The target is the redox-sensing transcriptional repressor Rex from a Pirellulales bacterium, possibly just one domain of it.

Target sequence: MSPDSGKPKSGRDIKTLINDIENFLGYNDVSDAIVVGVGHLGEAFMRYKGFSEFGLNVLAGFDLDETKIGKKVDGKEIFSMDKMSNLISRLKVNIAILTVPSDAANAVSKLLVSSGIKAIWNFATIHLDVPEDIVVENVNLASSLAVLSHKLNKKILKENK

Starting minibinder sequence: SEIERLQSEIERILDRLLEIASDEDMKIVFKLAMYYDYSEYNEEMLEALLEEAEEVLEEFENQ

All the structures and binding outcomes here come from computer models of the complex, and none has been measured.

## Mutant 1: L18I

Does the binder's L18I variant lose predicted affinity for the target?

Result: No, predicted affinity is preserved. In the binder's first helix, L18 rests against target E43 and A44. Isoleucine, equally greasy but branched closer to the backbone, keeps both and also reaches H40 and R47, while binder E52 loses touch with target L148. The rearrangement brings no clear advantage, so the starting design remains the best design so far.

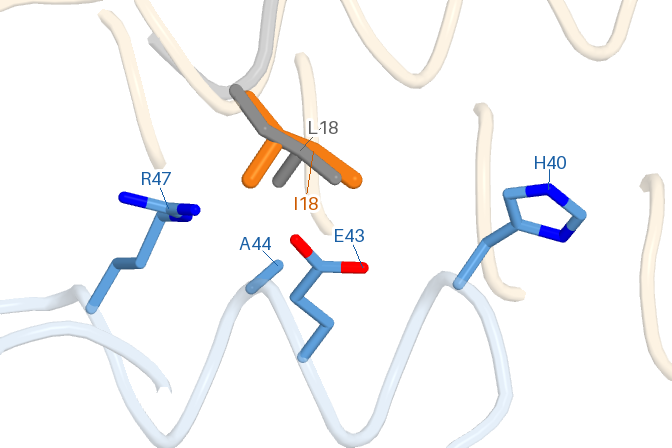
L18I beside target H40, E43, A44 and R47, with the old side chain gray, the new one orange and the target's residues blue. The close-ups each come from a single predicted structure, whose polar contacts are dashed; the description keeps to bonds found in a majority of the models.

## Mutant 2: E55G

What is E55G likely to do to binding?

Result: Likely nothing. E55, in the binder's third helix, forms a salt bridge with target K155, and glycine has no side chain to replace it. The binder shifts, and new contacts appear, including binder K31 with target V147 and binder M45 with target E159. Either these compensate or the salt bridge is worth little. The swap is not kept.

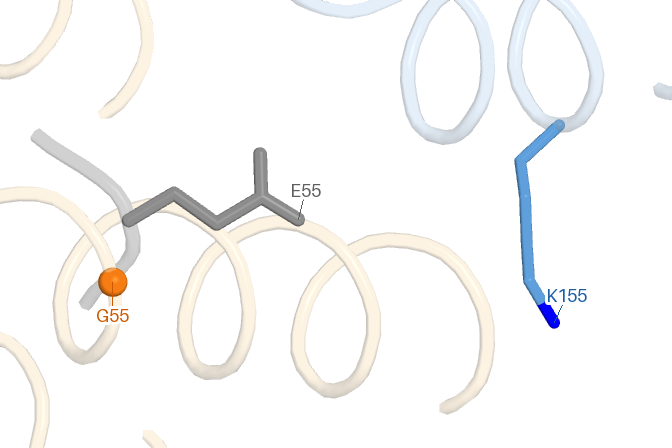
E55G shown with target K155.

## Mutant 3: D37H

Does D37H reduce predicted binding to the target?

Result: No, it increases it in the model. D37, in the binder's second helix, hydrogen-bonds to the backbone of target H40 and L41. Histidine instead lies against L41, T99 and F123 and bonds to the backbone of F123. Its ring offers both a flat surface and polar nitrogens, which plausibly suits this partly greasy site.

The binder also moves, ending a close approach between two negative charges, binder D15 and target E43, and that may help too. D37H becomes the best design so far.

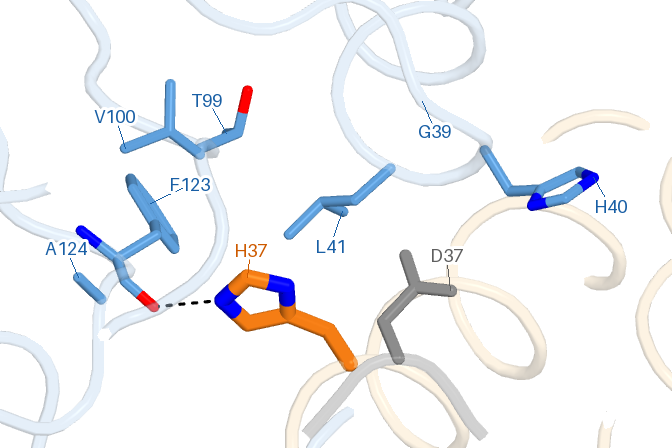
D37H among target H40, L41, T99, V100 and F123.

## Mutant 4: E44Q

E44Q: keep or toss, as far as predicted binding goes?

Result: Either, since modelled binding is unaffected. The swap removes a charge from the binder's third helix, where neither glutamate nor glutamine holds a lasting contact with the target. Binder H37 loses its packing against target F123, and binder Y38 against target V139, at no evident cost. E44 stays.

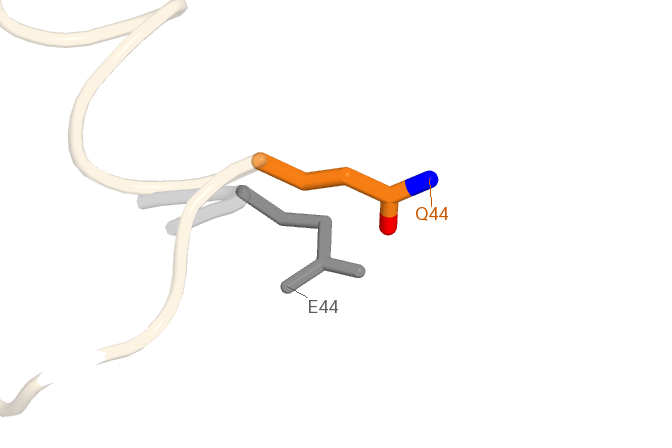
E44Q, with the old binder overlaid on the new pose and no target residue near enough to draw.

## Mutant 5: F30I

Would F30I hurt how this binder sticks to the target?

Result: No, it is actually predicted to help. F30, in the second helix, sits in a hydrophobic patch made of target I18, L41, A44, F45, Y48 and F51. The smaller isoleucine touches only A44, F45 and Y48, but the binder resettles, bringing its M26 against target Y48 and its Y38 against target L145.

Some other contacts disappear, including a hydrogen bond from binder E40 to target T125. One reading is that the bulky ring keeps the helix from seating well, so that fit matters more than reach. The best design so far is now F30I+D37H.

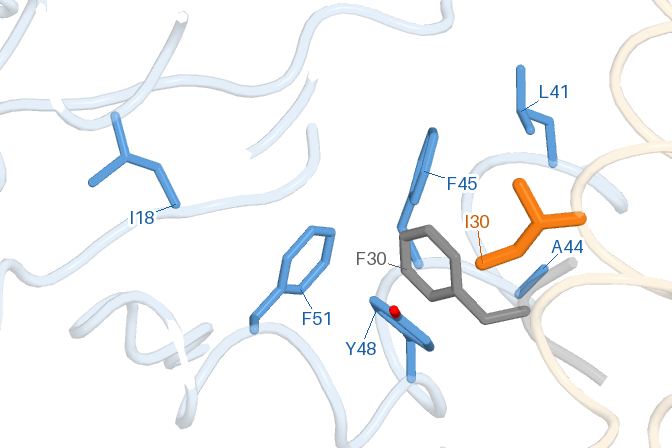
F30I with target I18, L41, A44, F45, Y48 and F51.

## Mutant 6: K31L

Can you say whether K31L raises predicted binding?

Result: It doesn't; it lowers it sharply. K31, in the second helix, only grazes target V147 and L148, so a leucine might seem a natural partner for them. Yet the mutant cannot be placed on the target with any confidence. The lysine's slight contacts don't explain so large a drop, and K31 is retained.

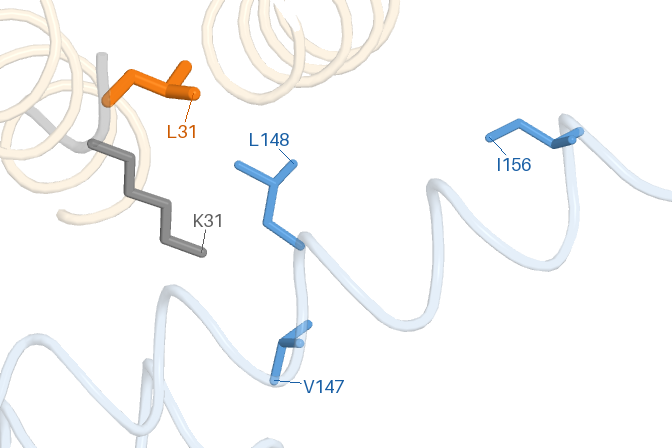
K31L near target V147, L148 and I156.

## Mutant 7: M34I

Does the M34I variant lose affinity for the target in the model?

Result: Yes, predicted affinity is lost. M34, in the second helix, nestles against target L41 and F123. Isoleucine keeps both and adds V139, but the binder shifts, separating its A33 from target H40 and its Y38 from target L145. Methionine's flexible, unbranched chain probably adapts to this spot better than a stiff, branched one. M34 stays.

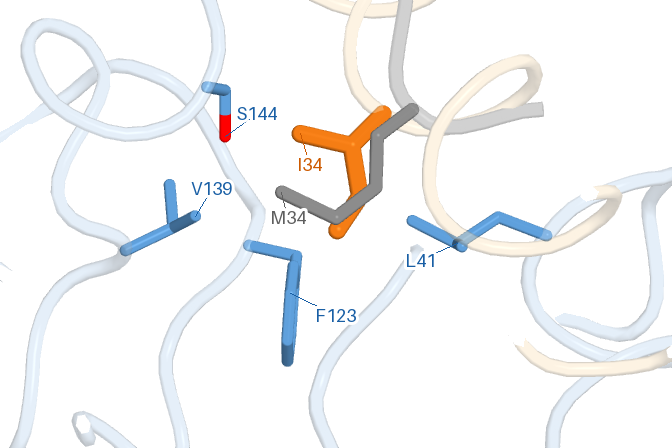
M34I with target L41, F123, V139 and S144.

## Mutant 8: Y38Q

What is Y38Q likely to do to binding?

Result: Likely enhance it. Y38, in the second helix, hydrogen-bonds to the backbone of target F123 and leans on T125, L141 and L145. Glutamine bonds to the backbone of V139 and L141 as well as F123, and lies along T125, N140 and L141. Its amide can both donate and accept hydrogen bonds, which appears to suit the exposed backbone of these target loops.

As the pose adjusts, binder H37 gives up its bond to target F123, while binder E11 gains a backbone hydrogen bond with target H40. The best design so far becomes F30I+D37H+Y38Q.

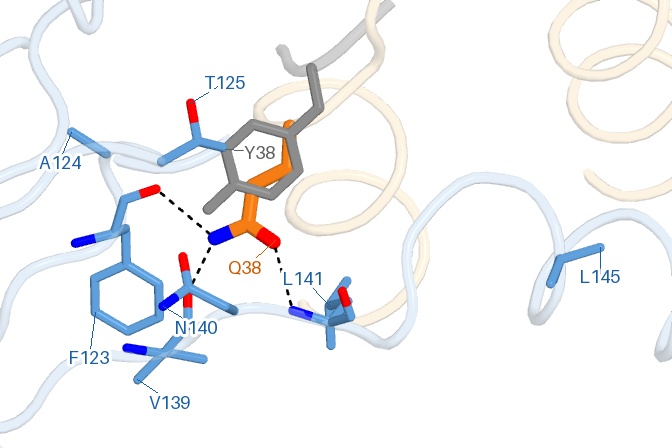
Y38Q among target F123, T125, V139, N140, L141 and L145.

## Mutant 9: D15L

Does D15L reduce predicted binding to the target?

Result: Yes, it reduces it greatly in the model. In the current pose, D15 in the binder's first helix hydrogen-bonds to target H40. Leucine has no polar atoms on its side chain and merely brushes the histidine, and the binder shifts. Losing that bond is the likely cause, and the swap is dropped.

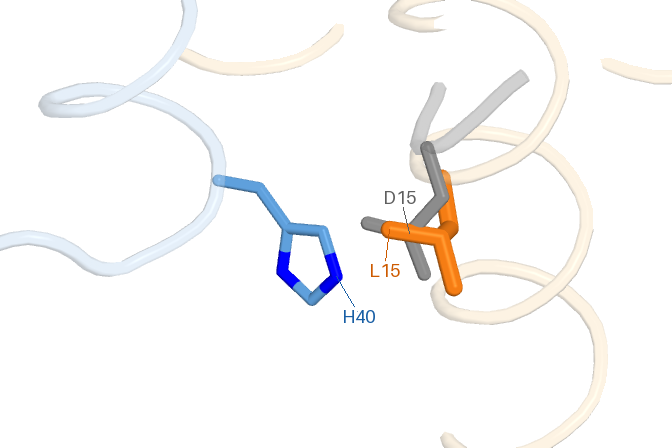
D15L next to target H40.

## Mutant 10: D15E

D15E: keep or toss, judging by the model?

Result: Toss; predicted binding worsens, though less than with leucine. Glutamate preserves the negative charge but is one carbon longer, and it hardly meets target H40 where aspartate forms a hydrogen bond. The backbone bond between binder E11 and target H40 goes too. The two swaps at this position suggest that H40 needs an acceptor at the right distance, and that charge alone is not enough.

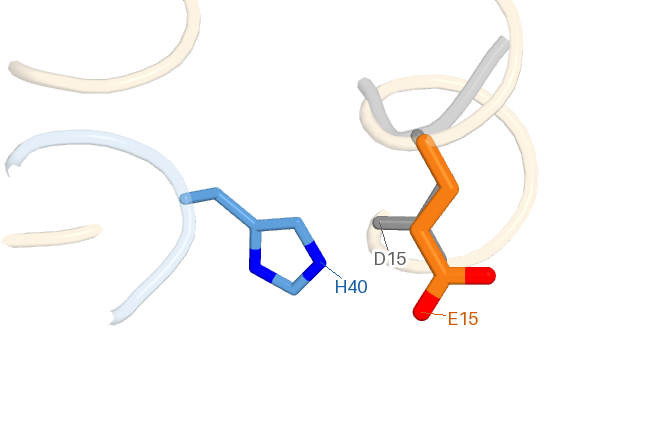
D15E next to target H40.

## Mutant 11: A48I

Would A48I hurt how this binder sticks to the target?

Result: No, likely no real effect. A48, in the third helix, just skims target K151. With isoleucine the pose shifts, and the larger side chain skims L145 and S149 instead. The added hydrophobic bulk seems to find no snug site to fill, and A48 is left in place.

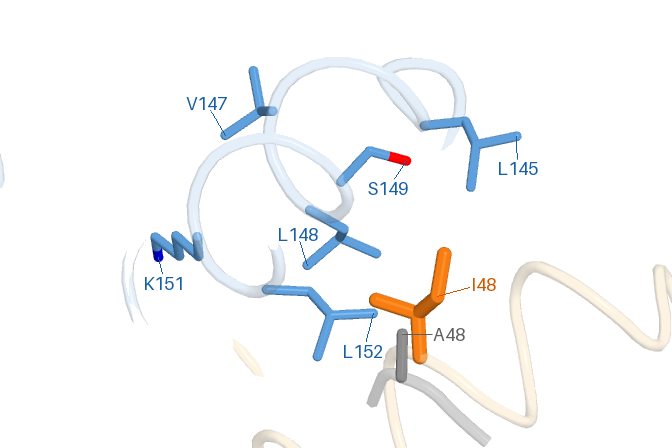
A48I near target L145, S149, K151 and L152.

## Mutant 12: L18I

Can you say whether L18I raises predicted binding on the F30I+D37H+Y38Q background?

Result: It doesn't; it lowers it. Binder L18 now covers target H40, E43 and A44. Isoleucine keeps H40 and E43 but trades A44 for R47, and the binder moves. On the starting design, this same swap held on to A44 and was neutral, so losing A44 may be what matters. A swap's effect can depend on the design around it, and here L18 stays.

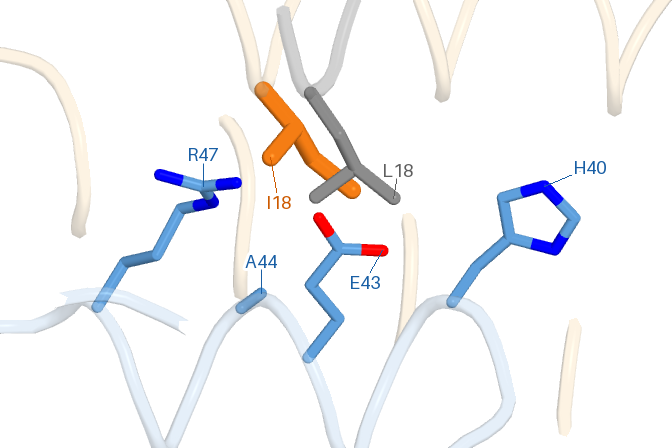
L18I with target H40, E43, A44 and R47.

## Mutant 13: E51A

Does the E51A variant lose predicted affinity for the target?

Result: No, affinity is expected to be preserved. E51, in the third helix, has only a glancing contact with target K151, and alanine makes no lasting contact at all. Opposite charges that scarcely meet probably contribute little. The best design so far is unchanged.

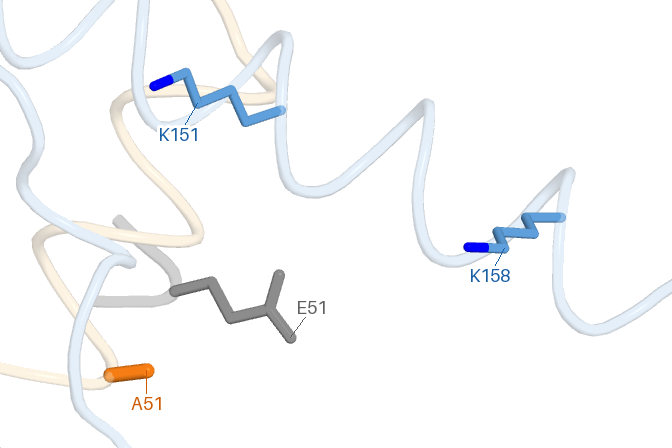
E51A near target K151 and K158.

## Mutant 14: K27R

What is K27R likely to do to binding?

Result: Likely nothing. K27, in the second helix, lies against target Y48. Arginine keeps the charge and the contact and adds a hydrogen bond to Y48. Other contacts appear as well, including a bond from binder E40 to target S102. They bring no clear predicted gain, perhaps because exposed polar groups bond about as well to water. K27 is kept.

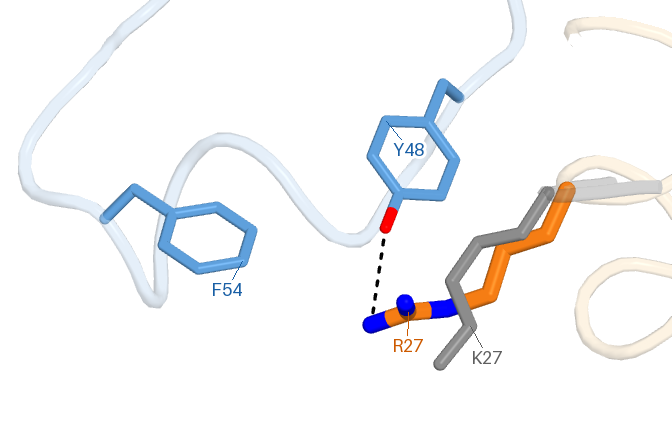
K27R with target Y48 and F54.

## Mutant 15: E55Q

Does E55Q reduce binding to the target in the model?

Result: No, predicted binding holds. In this pose, binder E55 has no persistent partner, and its early salt bridge with target K155 is absent. The uncharged glutamine only brushes target N153. The charge here seems dispensable, but removing it earns nothing, so the swap is not carried forward.

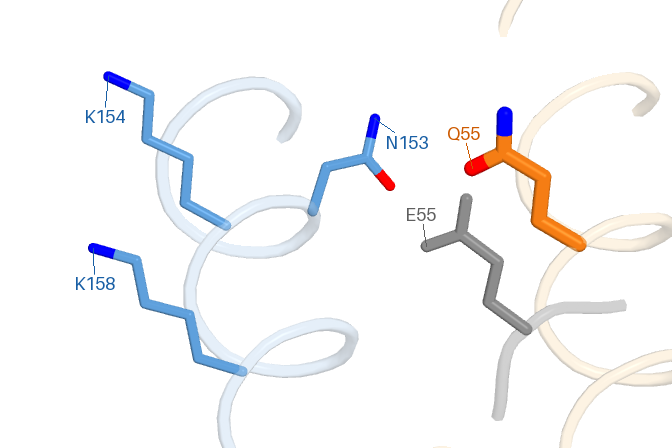
E55Q near target N153, K154 and K158.

## Mutant 16: Y35W

Y35W: keep or toss, for predicted binding?

Result: Either, as computed binding is unaffected. Y35, in the second helix, rests on target L141 and V147. The larger tryptophan leaves both and only grazes S143, while binder E40 gains a hydrogen bond to target S102. That bond may offset the loss, or the tyrosine's packing may matter little. Y35 stays.

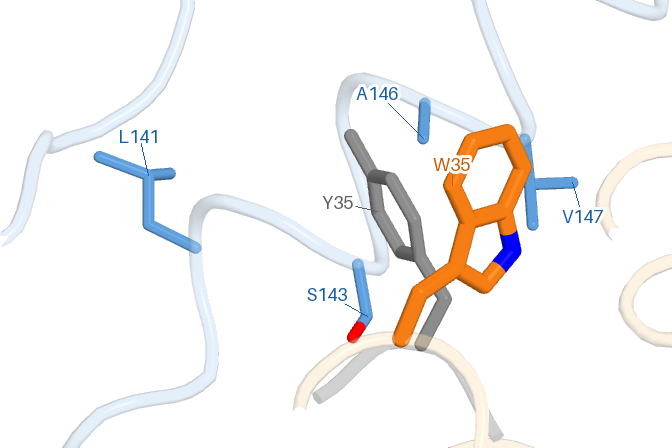
Y35W with target L141, S143, A146 and V147.

## Mutant 17: D23V

Would D23V hurt how this binder sticks to the target?

Result: Yes, it is predicted to hurt badly. D23, near the start of the second helix, sits against target K49. Valine still touches K49, but the backbone hydrogen bond between binder E11 and target H40 is lost. Aspartate may complement the lysine's charge or steady the start of its own helix, though the contacts alone don't account for so steep a fall. The swap is discarded.

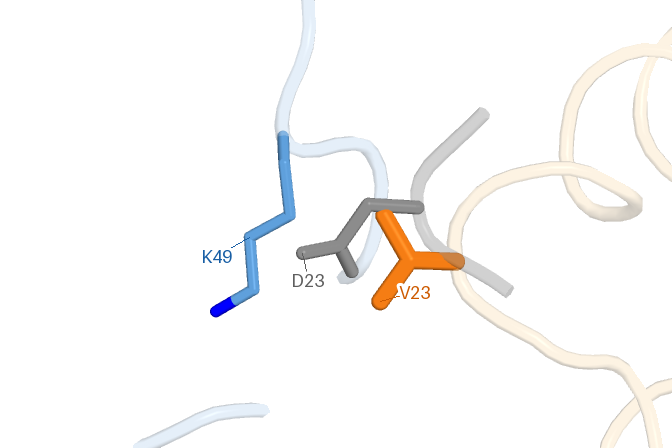
D23V beside target K49.

## Mutant 18: A33N

Can you say whether A33N raises predicted binding?

Result: It doesn't; it lowers it drastically. A33, in the second helix, sets its small methyl group against target L41. With asparagine, the model finds no reliable placement for the binder, so there are no new contacts to inspect. A larger, polar side chain probably fits poorly against that leucine. A33 remains.

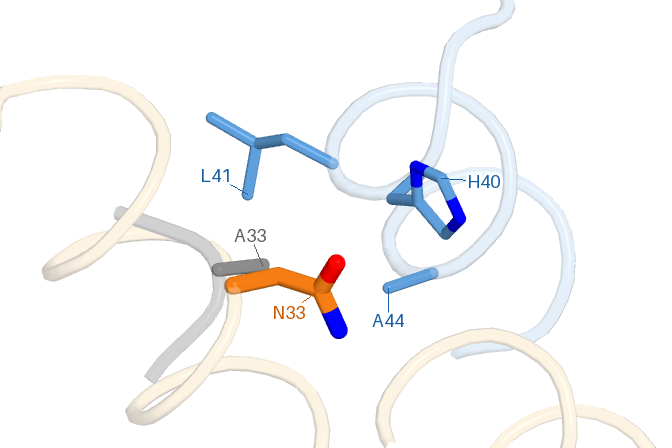
A33N with target H40, L41 and A44.

## Mutant 19: E55S

Does the E55S variant lose predicted affinity for the target?

Result: No, modelled affinity is preserved. Neither glutamate nor serine at binder position 55 stays in contact with the target. Elsewhere, binder A33 meets target H40 and binder M45 meets target A146, without clear benefit. Like glycine and glutamine before it, serine makes little difference here, and it is not adopted.

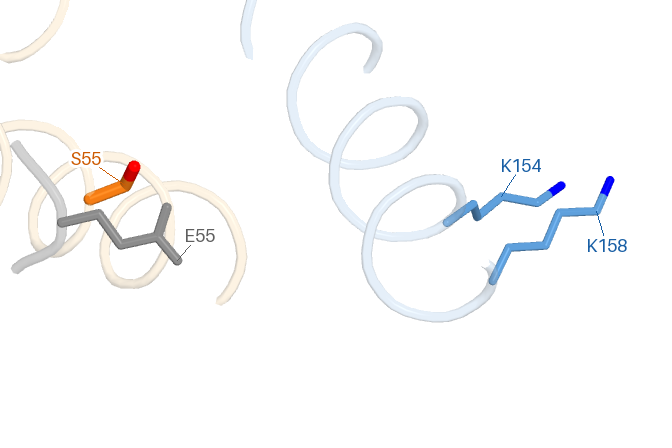
E55S near target K154 and K158.

## The final design

The best design overall is F30I+D37H+Y38Q. It has a confidently modelled interface and is predicted to bind far better than the starting design.

Final sequence: SEIERLQSEIERILDRLLEIASDEDMKIVIKLAMYYHQSEYNEEMLEALLEEAEEVLEEFENQ

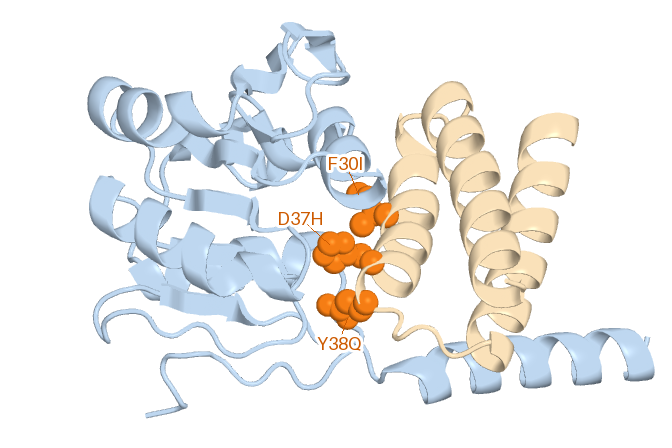
The whole final complex, with the target pale blue, the binder pale orange and the side chains that differ from the start as orange spheres.

## What this target wants

The predictions favor a binder whose second helix carries most of the interface with well-fitted side chains. They prefer isoleucine to phenylalanine at binder position 30, against target A44, F45 and Y48. They favor a small alanine at 33 against L41, and a flexible methionine at 34 against L41, F123 and L141.

Further along, the models reward polar side chains that reach the target's loop backbone. In the final complex, binder H37 bonds to target V100 while touching L41, T99 and F123, and binder Q38 bonds to target F123, V139 and L141. On the first helix, they favor a short aspartate at 15 to bond with target H40, and leucine at 18 to cover H40, E43 and A44.

The predictions argue against hydrophobic replacements for binder D15, D23 and K31, a longer acid at 15, asparagine at 33, and isoleucine at 34 or, in the final pose, at 18. Swaps at 27 and 35, and at 44, 48, 51 and 55 in the third helix, leave predicted binding about the same. What the models favor is a close fit around target H40, L41 and Y48, together with hydrogen bonds to the neighboring loops.